We began with a nanobody of 126 residues, modelled against a putative tail fiber protein from Bacillota.

The target: MYPQNVDQFPEKLNKKQTGFYVVEEKIPMVDGFFEGDLAHDSINNGSVLVYTGSKLTGEQVLAYTLSLPGEEPWRRIIKVFSTAEFVYVTYETPGDIVEAADINVVQNSIVNTQTELERHKADQACHIQNAEIDGGSFL

The starting design: EVQLLESGGGLVQPGGSLRLSCAASGFIFRVDVMSWVRQAPGKGPEWVSGITIVWGTTYYADSVQGRFTISRDNSKNTLYLQMNSLRAEDTAVYYCARKGLEDGILEVPSLDFDSRGQGTLVTVSS

Predicted complex (target, then binder):
Amino acid sequence: MYPQNVDQFPEKLNKKQTGFYVVEEKIPMVDGFFEGDLAHDSINNGSVLVYTGSKLTGEQVLAYTLSLPGEEPWRRIIKVFSTAEFVYVTYETPGDIVEAADINVVQNSIVNTQTELERHKADQACHIQNAEIDGGSFL
Amino acid sequence: EVQLLESGGGLVQPGGSLRLSCAASGFIFRVDVMSWVRQAPGKGPEWVSGITIVWGTTYYADSVQGRFTISRDNSKNTLYLQMNSLRAEDTAVYYCARKGLEDGILEVPSLDFDSRGQGTLVTVSS
């Protein structure tokens, strides 16, 4: 059975020696709340803006906090409170850090794909063999 | 529709100062990264300075660091470049350029702009 969904991986941003990226993320609110990682690393906390509309439109959301895990200080976790269906978080980042876990996620996707491909090949070969055994009368 | 109009260029002696202005209209000024780009005669474009959305984080090319100051006034939709201690090699046409968030990511600095103005000539000569 072919996979029904294609794995999606967040695009990583090359780390800049000078300069930065400005990023906007659309974040779905659930029951007026969101808590989760921002998509990119080493975010400048002072640059963070939260709005109810894209490109700093709608209303500014002030009811949010940022935190960073002590063992992973490049991560940013945001908690946001808003009655809007989505909020848009804008920030500056010099780019991303690639972790071993990032590589493992990609490797798992490759292994799962290869495993399903091998299962599909074996299934087709088995069906052909079984048809030939029975198919002496189909011919 | 999008308009960027540079002004303030002119002839100045080495060591002198000029202040460039860029009047902007036809887009939401505060949400774009604004840059100054210059092109000397016979050369390709060179990014000079940039300023980010809202917070106004500033960035400078090494060649102008400490001599030039970029600023923006979001209430007047105007970008500025204060140029001090001018040198002959600063002679160029100076362009105001904008780049907005497209697909949620914007790299700074960049020479890939959504719009730029017609430019204002700065000549530094004895």

Every structure and binding effect described here was predicted by computer, and none was measured. Residues are numbered sequentially along each chain, without an antibody numbering scheme.

The binder's CDR3 loop lay along a target strand, with G104, L106 and V108 making backbone hydrogen bonds to the target's E24, V22 and F20, respectively. Among the loop's side chains, L101 rested on target V22, I105 met L13 and V23, and E107 lay against Y21 while forming a salt bridge with K16.

In CDR2, T52 and Y59 touched target F20, and T52 also hydrogen-bonded to E92. Binder V54 and W55 covered target L49, with W55 reaching S47 as well. From CDR1, R30 and V31 met target L56.

Each variant was made from, and compared with, the best design so far, which we will call the incumbent.

## Variant 1: positions 30, 33 and 107

The first mutations were R to Y at position 30, V to Y at position 33 and E to Y at position 107. Predicted affinity was far lower.

The binder could not be placed reliably, so its new contacts were unknown. Previously, R30 had hydrogen-bonded to the backbone of target L56, V33 had grazed V22, and E107 had paired with K16. Any of the tyrosines might have been responsible.

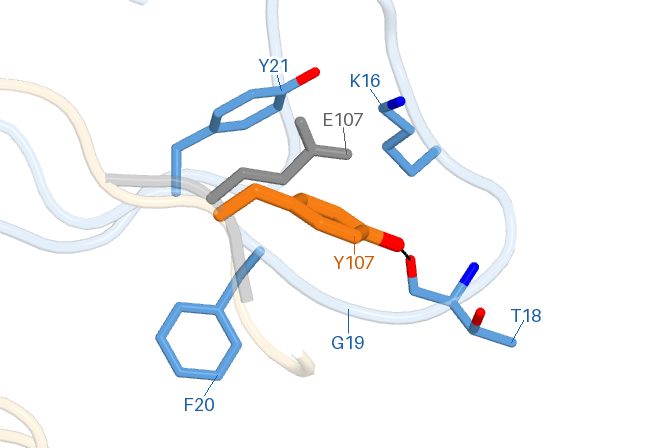
E to Y at position 107, with the old side chain in gray, the new one in orange, and target K16, T18, G19, F20 and Y21 in blue. These views use one predicted model apiece and draw its polar contacts as dashes; a bond that most other predictions lack is treated as absent in the text.

## Variant 2: positions 55, 59 and 107

Next came W to Y at position 55, Y to S at position 59 and E to I at position 107. Together they were predicted to diminish binding greatly.

Again, no trustworthy arrangement emerged. The mutations altered the rings that had met target S47, L49 and F20 and removed the charge facing K16, but these effects could not be separated.

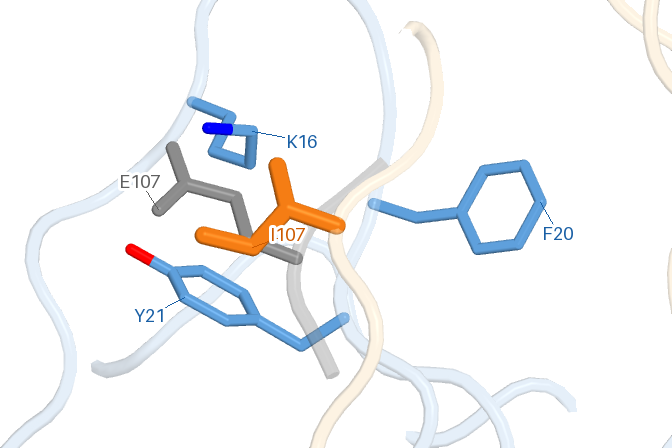
E to I at position 107, beside target K16, F20 and Y21.

## Variant 3: positions 56 and 113

G to R at position 56 and F to V at position 113 were predicted to be tolerated, without benefit. Neither position kept a steady contact with the target before or after, which probably explained the indifference. The starting design remained the incumbent.

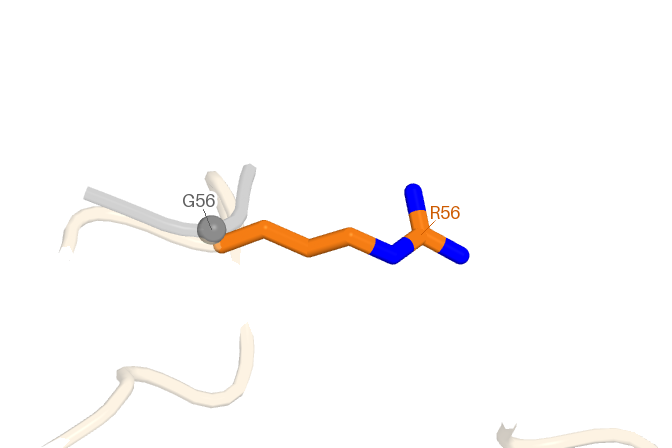
G to R at position 56, with no target residue near enough to draw.

## Variant 4: positions 30, 31 and 55

With R to E at position 30, V to S at position 31 and W to F at position 55, predicted affinity was about the same, and the incumbent stayed.

E30 only brushed target L56, without arginine's hydrogen bond, and S31 leaned on K55 instead of L56. F55 gave up target S47 but still covered L49, so a smaller aromatic ring seemed adequate in this company.

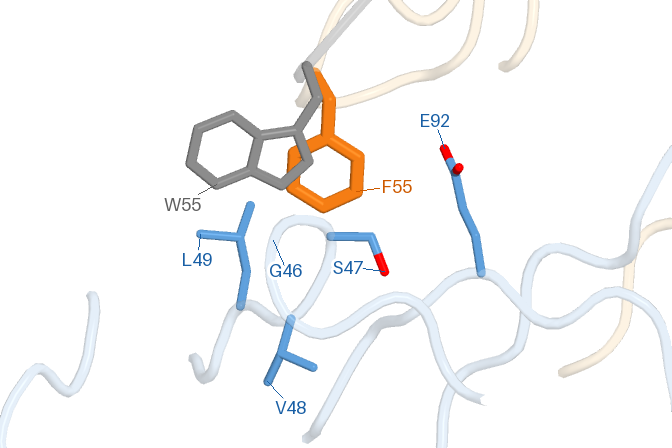
W to F at position 55, near target S47, L49 and E92.

## Variant 5: position 107

On its own, E to Y at position 107 was predicted to be damaging.

Tyrosine kept the packing against target K16 and Y21 and added G19 and F20, but the salt bridge was gone. The likely lesson was that a negative charge beside this lysine was worth more than broader contact.

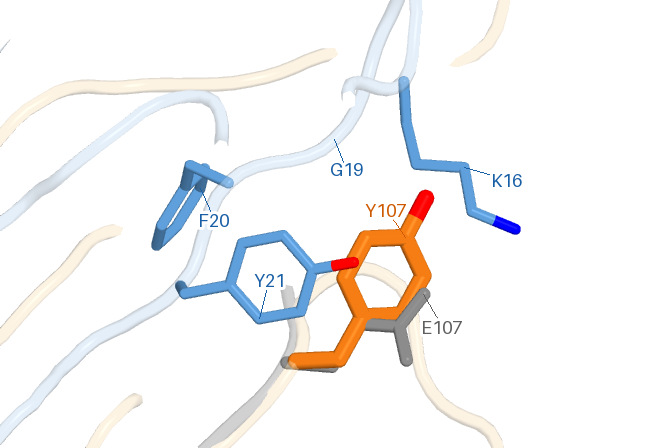
E to Y at position 107, among target K16, G19, F20 and Y21.

## Variant 6: positions 101 and 107

When L to K at position 101 accompanied E to L at position 107, the modelled interaction got much weaker.

The placement was too uncertain to read. Chemically, a charge had arrived where leucine met the nonpolar target V22, and a charge had left the spot facing K16. Either mismatch could have contributed.

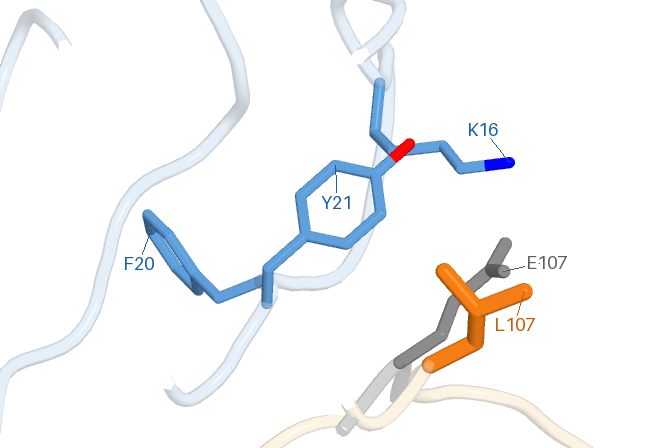
E to L at position 107, with target K16, F20 and Y21.

## Variant 7: positions 30, 105 and 108

R to P at position 30, I to T at position 105 and V to I at position 108 were jointly predicted to boost binding. This variant became the incumbent.

P30 packed against target L56 in place of arginine's hydrogen bond. T105 kept target L13 and exchanged V23 for Y21, while I108 held F20 as valine had. Elsewhere, binder F29 and V31 gained target K55 and W55 gained V22, although the T52 bond to E92 and the V54 contact with L49 disappeared. A rigid proline may have helped settle CDR1, but no mutation could take the credit alone.

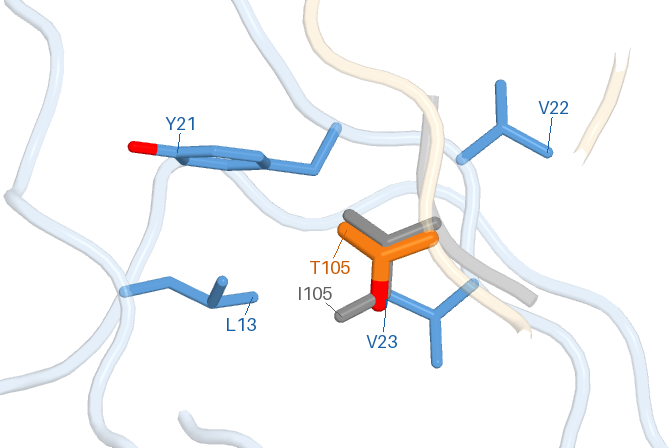
I to T at position 105, near target L13, Y21, V22 and V23.

## Variant 8: position 108

I to V at position 108 restored the original residue. Predicted affinity was higher, giving a new incumbent that retained P30 and T105.

Both residues packed against target F20 and bonded to its backbone, so the contacts did not explain the difference. Perhaps the smaller valine fitted more comfortably beside the ring.

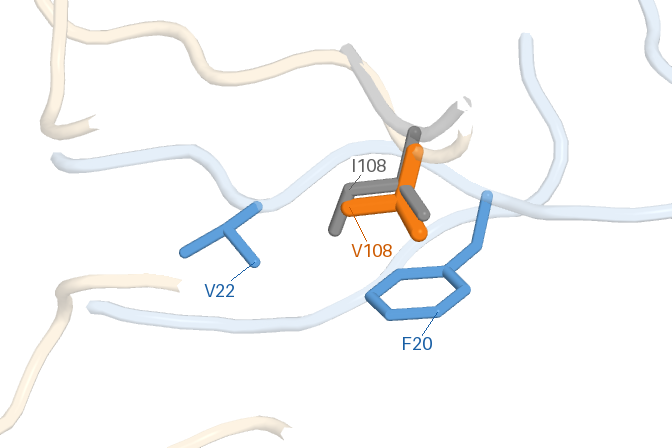
I to V at position 108, beside target F20 and V22.

## Variant 9: positions 29 and 105

The pairing of F to S at position 29 with T to I at position 105 was predicted to be advantageous, and both were carried forward.

S29 hardly reached target K55, where phenylalanine had packed. Position 105 moved from target Y21 to L13, a natural nonpolar partner for isoleucine, and binder Y59 gained a hydrogen bond to the backbone of target G19. Which mutation mattered more remained open.

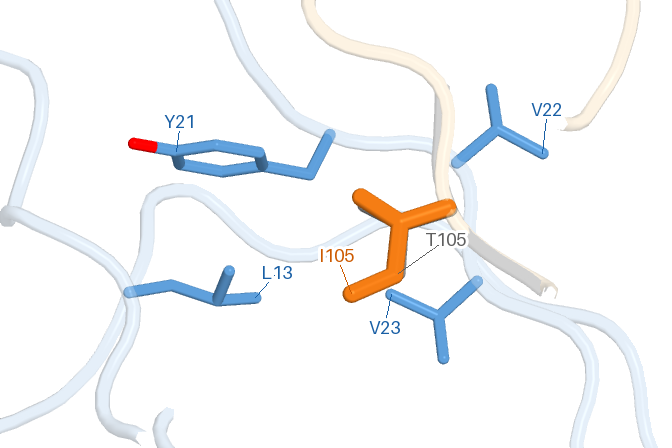
T to I at position 105, with target L13, Y21, V22 and V23.

## Variant 10: positions 55, 57 and 101

This variant combined W to Q at position 55, T to K at position 57 and L to Y at position 101. The modelled interaction got far weaker.

In the incumbent, W55 spread across target V22, S47, L49, T90, Y91 and E92. Glutamine kept only S47, including the hydrogen bond to its backbone. K57 replaced a hydrogen bond to target E92 with a salt bridge, and Y101 kept E24 but traded V22 for K55. Losing the broad ring plausibly hurt, though that mutation was not isolated.

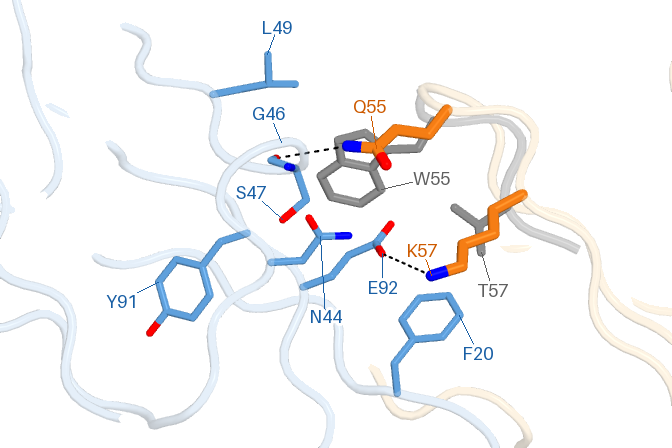
W to Q at position 55 and T to K at position 57, near target S47, L49, Y91 and E92.

## Variant 11: positions 31, 52 and 109

After V to L at position 31, T to S at position 52 and P to L at position 109, predicted affinity was lower.

L31 added target T90, which binder W55 lost, and L109 settled against T18 and G19, which proline had only skimmed. S52 no longer packed against target F20. The new contacts may have come at the expense of better ones.

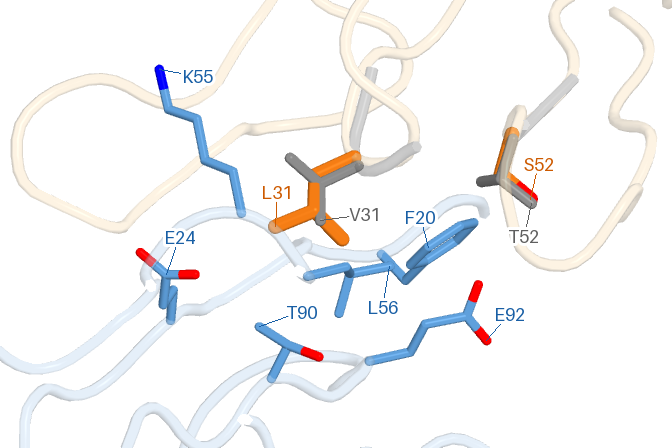
V to L at position 31 and T to S at position 52, with target F20, K55, L56, T90 and E92.

## Variant 12: position 101

Taken alone, L to Y at position 101 was predicted to be severely damaging.

Tyrosine kept leucine's contacts with target V22 and E24 and added K55, while binder Y59 lost its bond to G19. Those changes hardly explained so large a drop, though a bulky ring with a polar tip may have fitted poorly. This mutation could have been enough to account for variant 10.

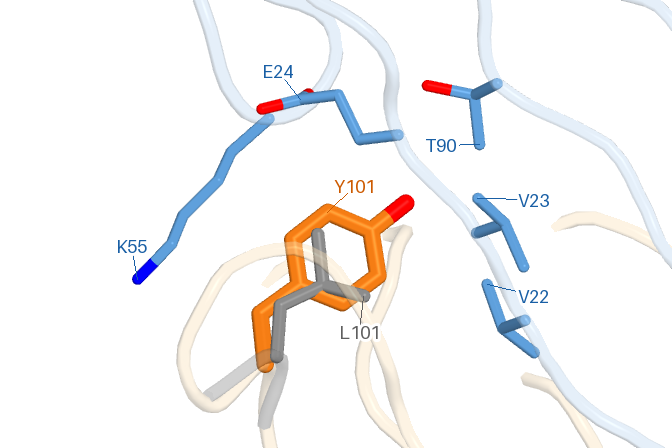
L to Y at position 101, among target V22, E24 and K55.

## Variant 13: positions 30, 108 and 109

P to R at position 30, V to I at position 108 and P to N at position 109 were together predicted to diminish binding.

Yet R30 hydrogen-bonded to target Y51 and the L56 backbone, N109 bonded to K16 and the T18 backbone, and I108 added V22. Exposed hydrogen bonds compete with water, and removing prolines may have loosened the loops. Isoleucine had also already trailed valine at position 108.

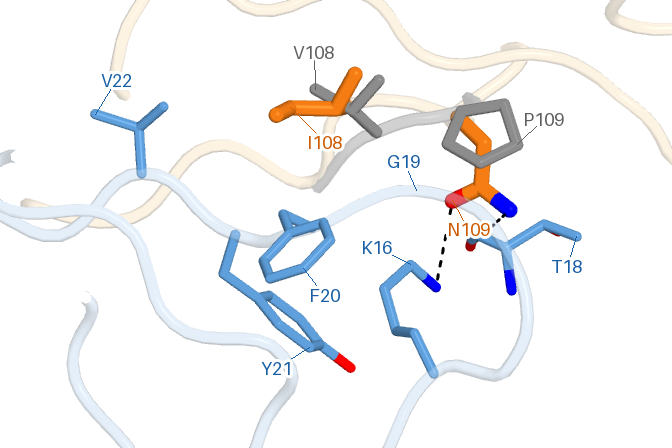
V to I at position 108 and P to N at position 109, along target K16, T18, F20 and V22.

## Variant 14: position 104

G to W at position 104 left predicted affinity essentially unchanged, and glycine was kept.

The backbone bond to target E24 survived, and the ring reached E11, V23 and H40, suggesting spare room but little reward for filling it. Binder Y59 lost its bond to target G19 here too, as in variants 10 through 13, so that loss alone was a poor explanation for their declines.

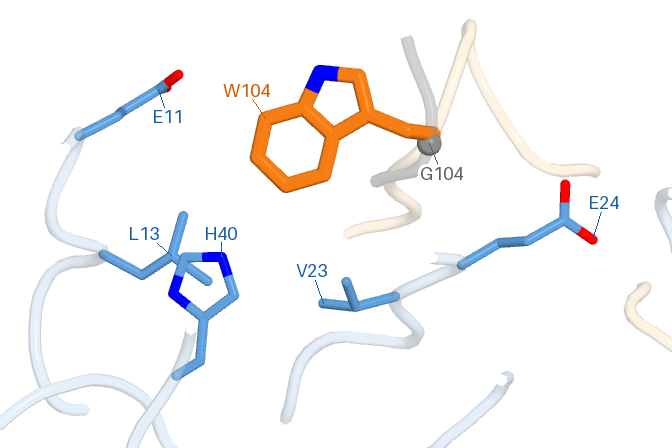
G to W at position 104, near target E11, V23, E24 and H40.

## Variant 15: positions 105 and 108

With I to F at position 105 and V to F at position 108, the modelled interaction got weaker.

F105 touched target Y21 as well as L13, and F108 preserved the packing and backbone bond with F20. Between them, however, binder E107 stopped packing against target K16. The larger rings may have crowded this stretch of CDR3.

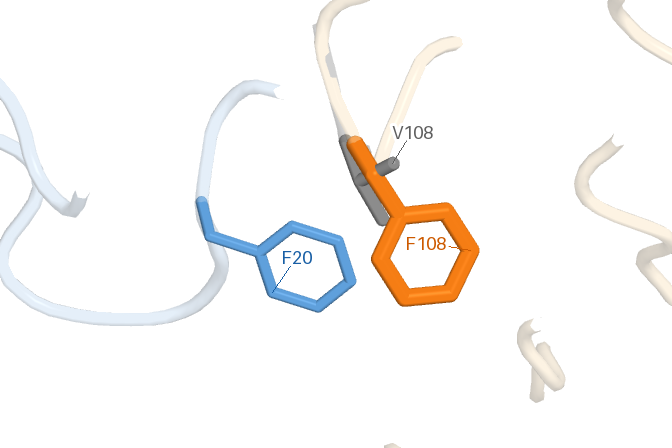
V to F at position 108, beside target F20.

## Variant 16: position 101

L to K at position 101, by itself, was predicted to diminish binding sharply.

Lysine formed a salt bridge with target E24 but let go of V22. Since tyrosine had kept V22 in variant 12 and also fared badly, merely touching it seemed insufficient. Leucine's shape and nonpolar character probably both mattered.

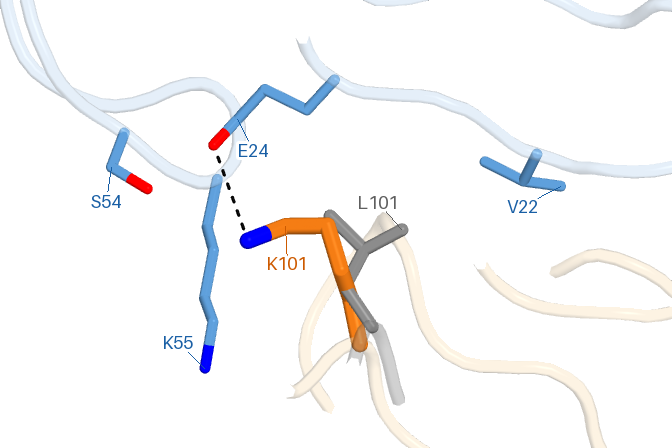
L to K at position 101, with target V22, E24, S54 and K55.

## The overall design and the target's preferences

The best design was variant 9: EVQLLESGGGLVQPGGSLRLSCAASGFISPVDVMSWVRQAPGKGPEWVSGITIVWGTTYYADSVQGRFTISRDNSKNTLYLQMNSLRAEDTAVYYCARKGLEDGILEVPSLDFDSRGQGTLVTVSS

Its predicted affinity was far higher than that of the starting design, and its interface was modelled with confidence. Because positions 105 and 108 had reverted, it differed only by F to S at position 29 and R to P at position 30, neither of which was tried alone.

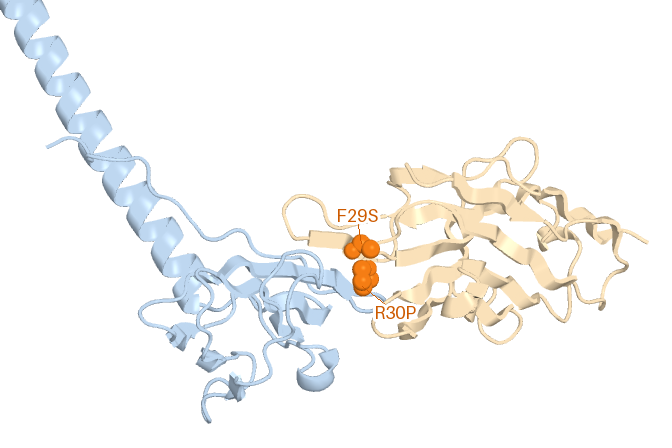
The whole final complex, with the target in pale blue, the binder in pale orange, and side chains that differ from the start as orange spheres.

So what did this target want? The predictions favored a CDR3 paired through its backbone, at positions 104, 106 and 108, with the target strand from F20 to E24. They favored leucine at 101 against target V22, glutamate at 107 opposite K16, and a compact valine at 108 beside F20. Isoleucine at 105 appeared to suit target L13, though that evidence came from combined mutations.

Around this core, they favored serine at 29 together with proline at 30, the latter against target L56. An aromatic residue at 55 seemed suited to the surface around target L49, while binder T52 and Y59 flanked F20 and T57 hydrogen-bonded to E92.

The predictions argued against tyrosine or lysine at 101, giving up the acid at 107, and enlarging 108. At this site, extra contacts repeatedly failed to raise predicted affinity when they came from replacing a side chain that already fitted.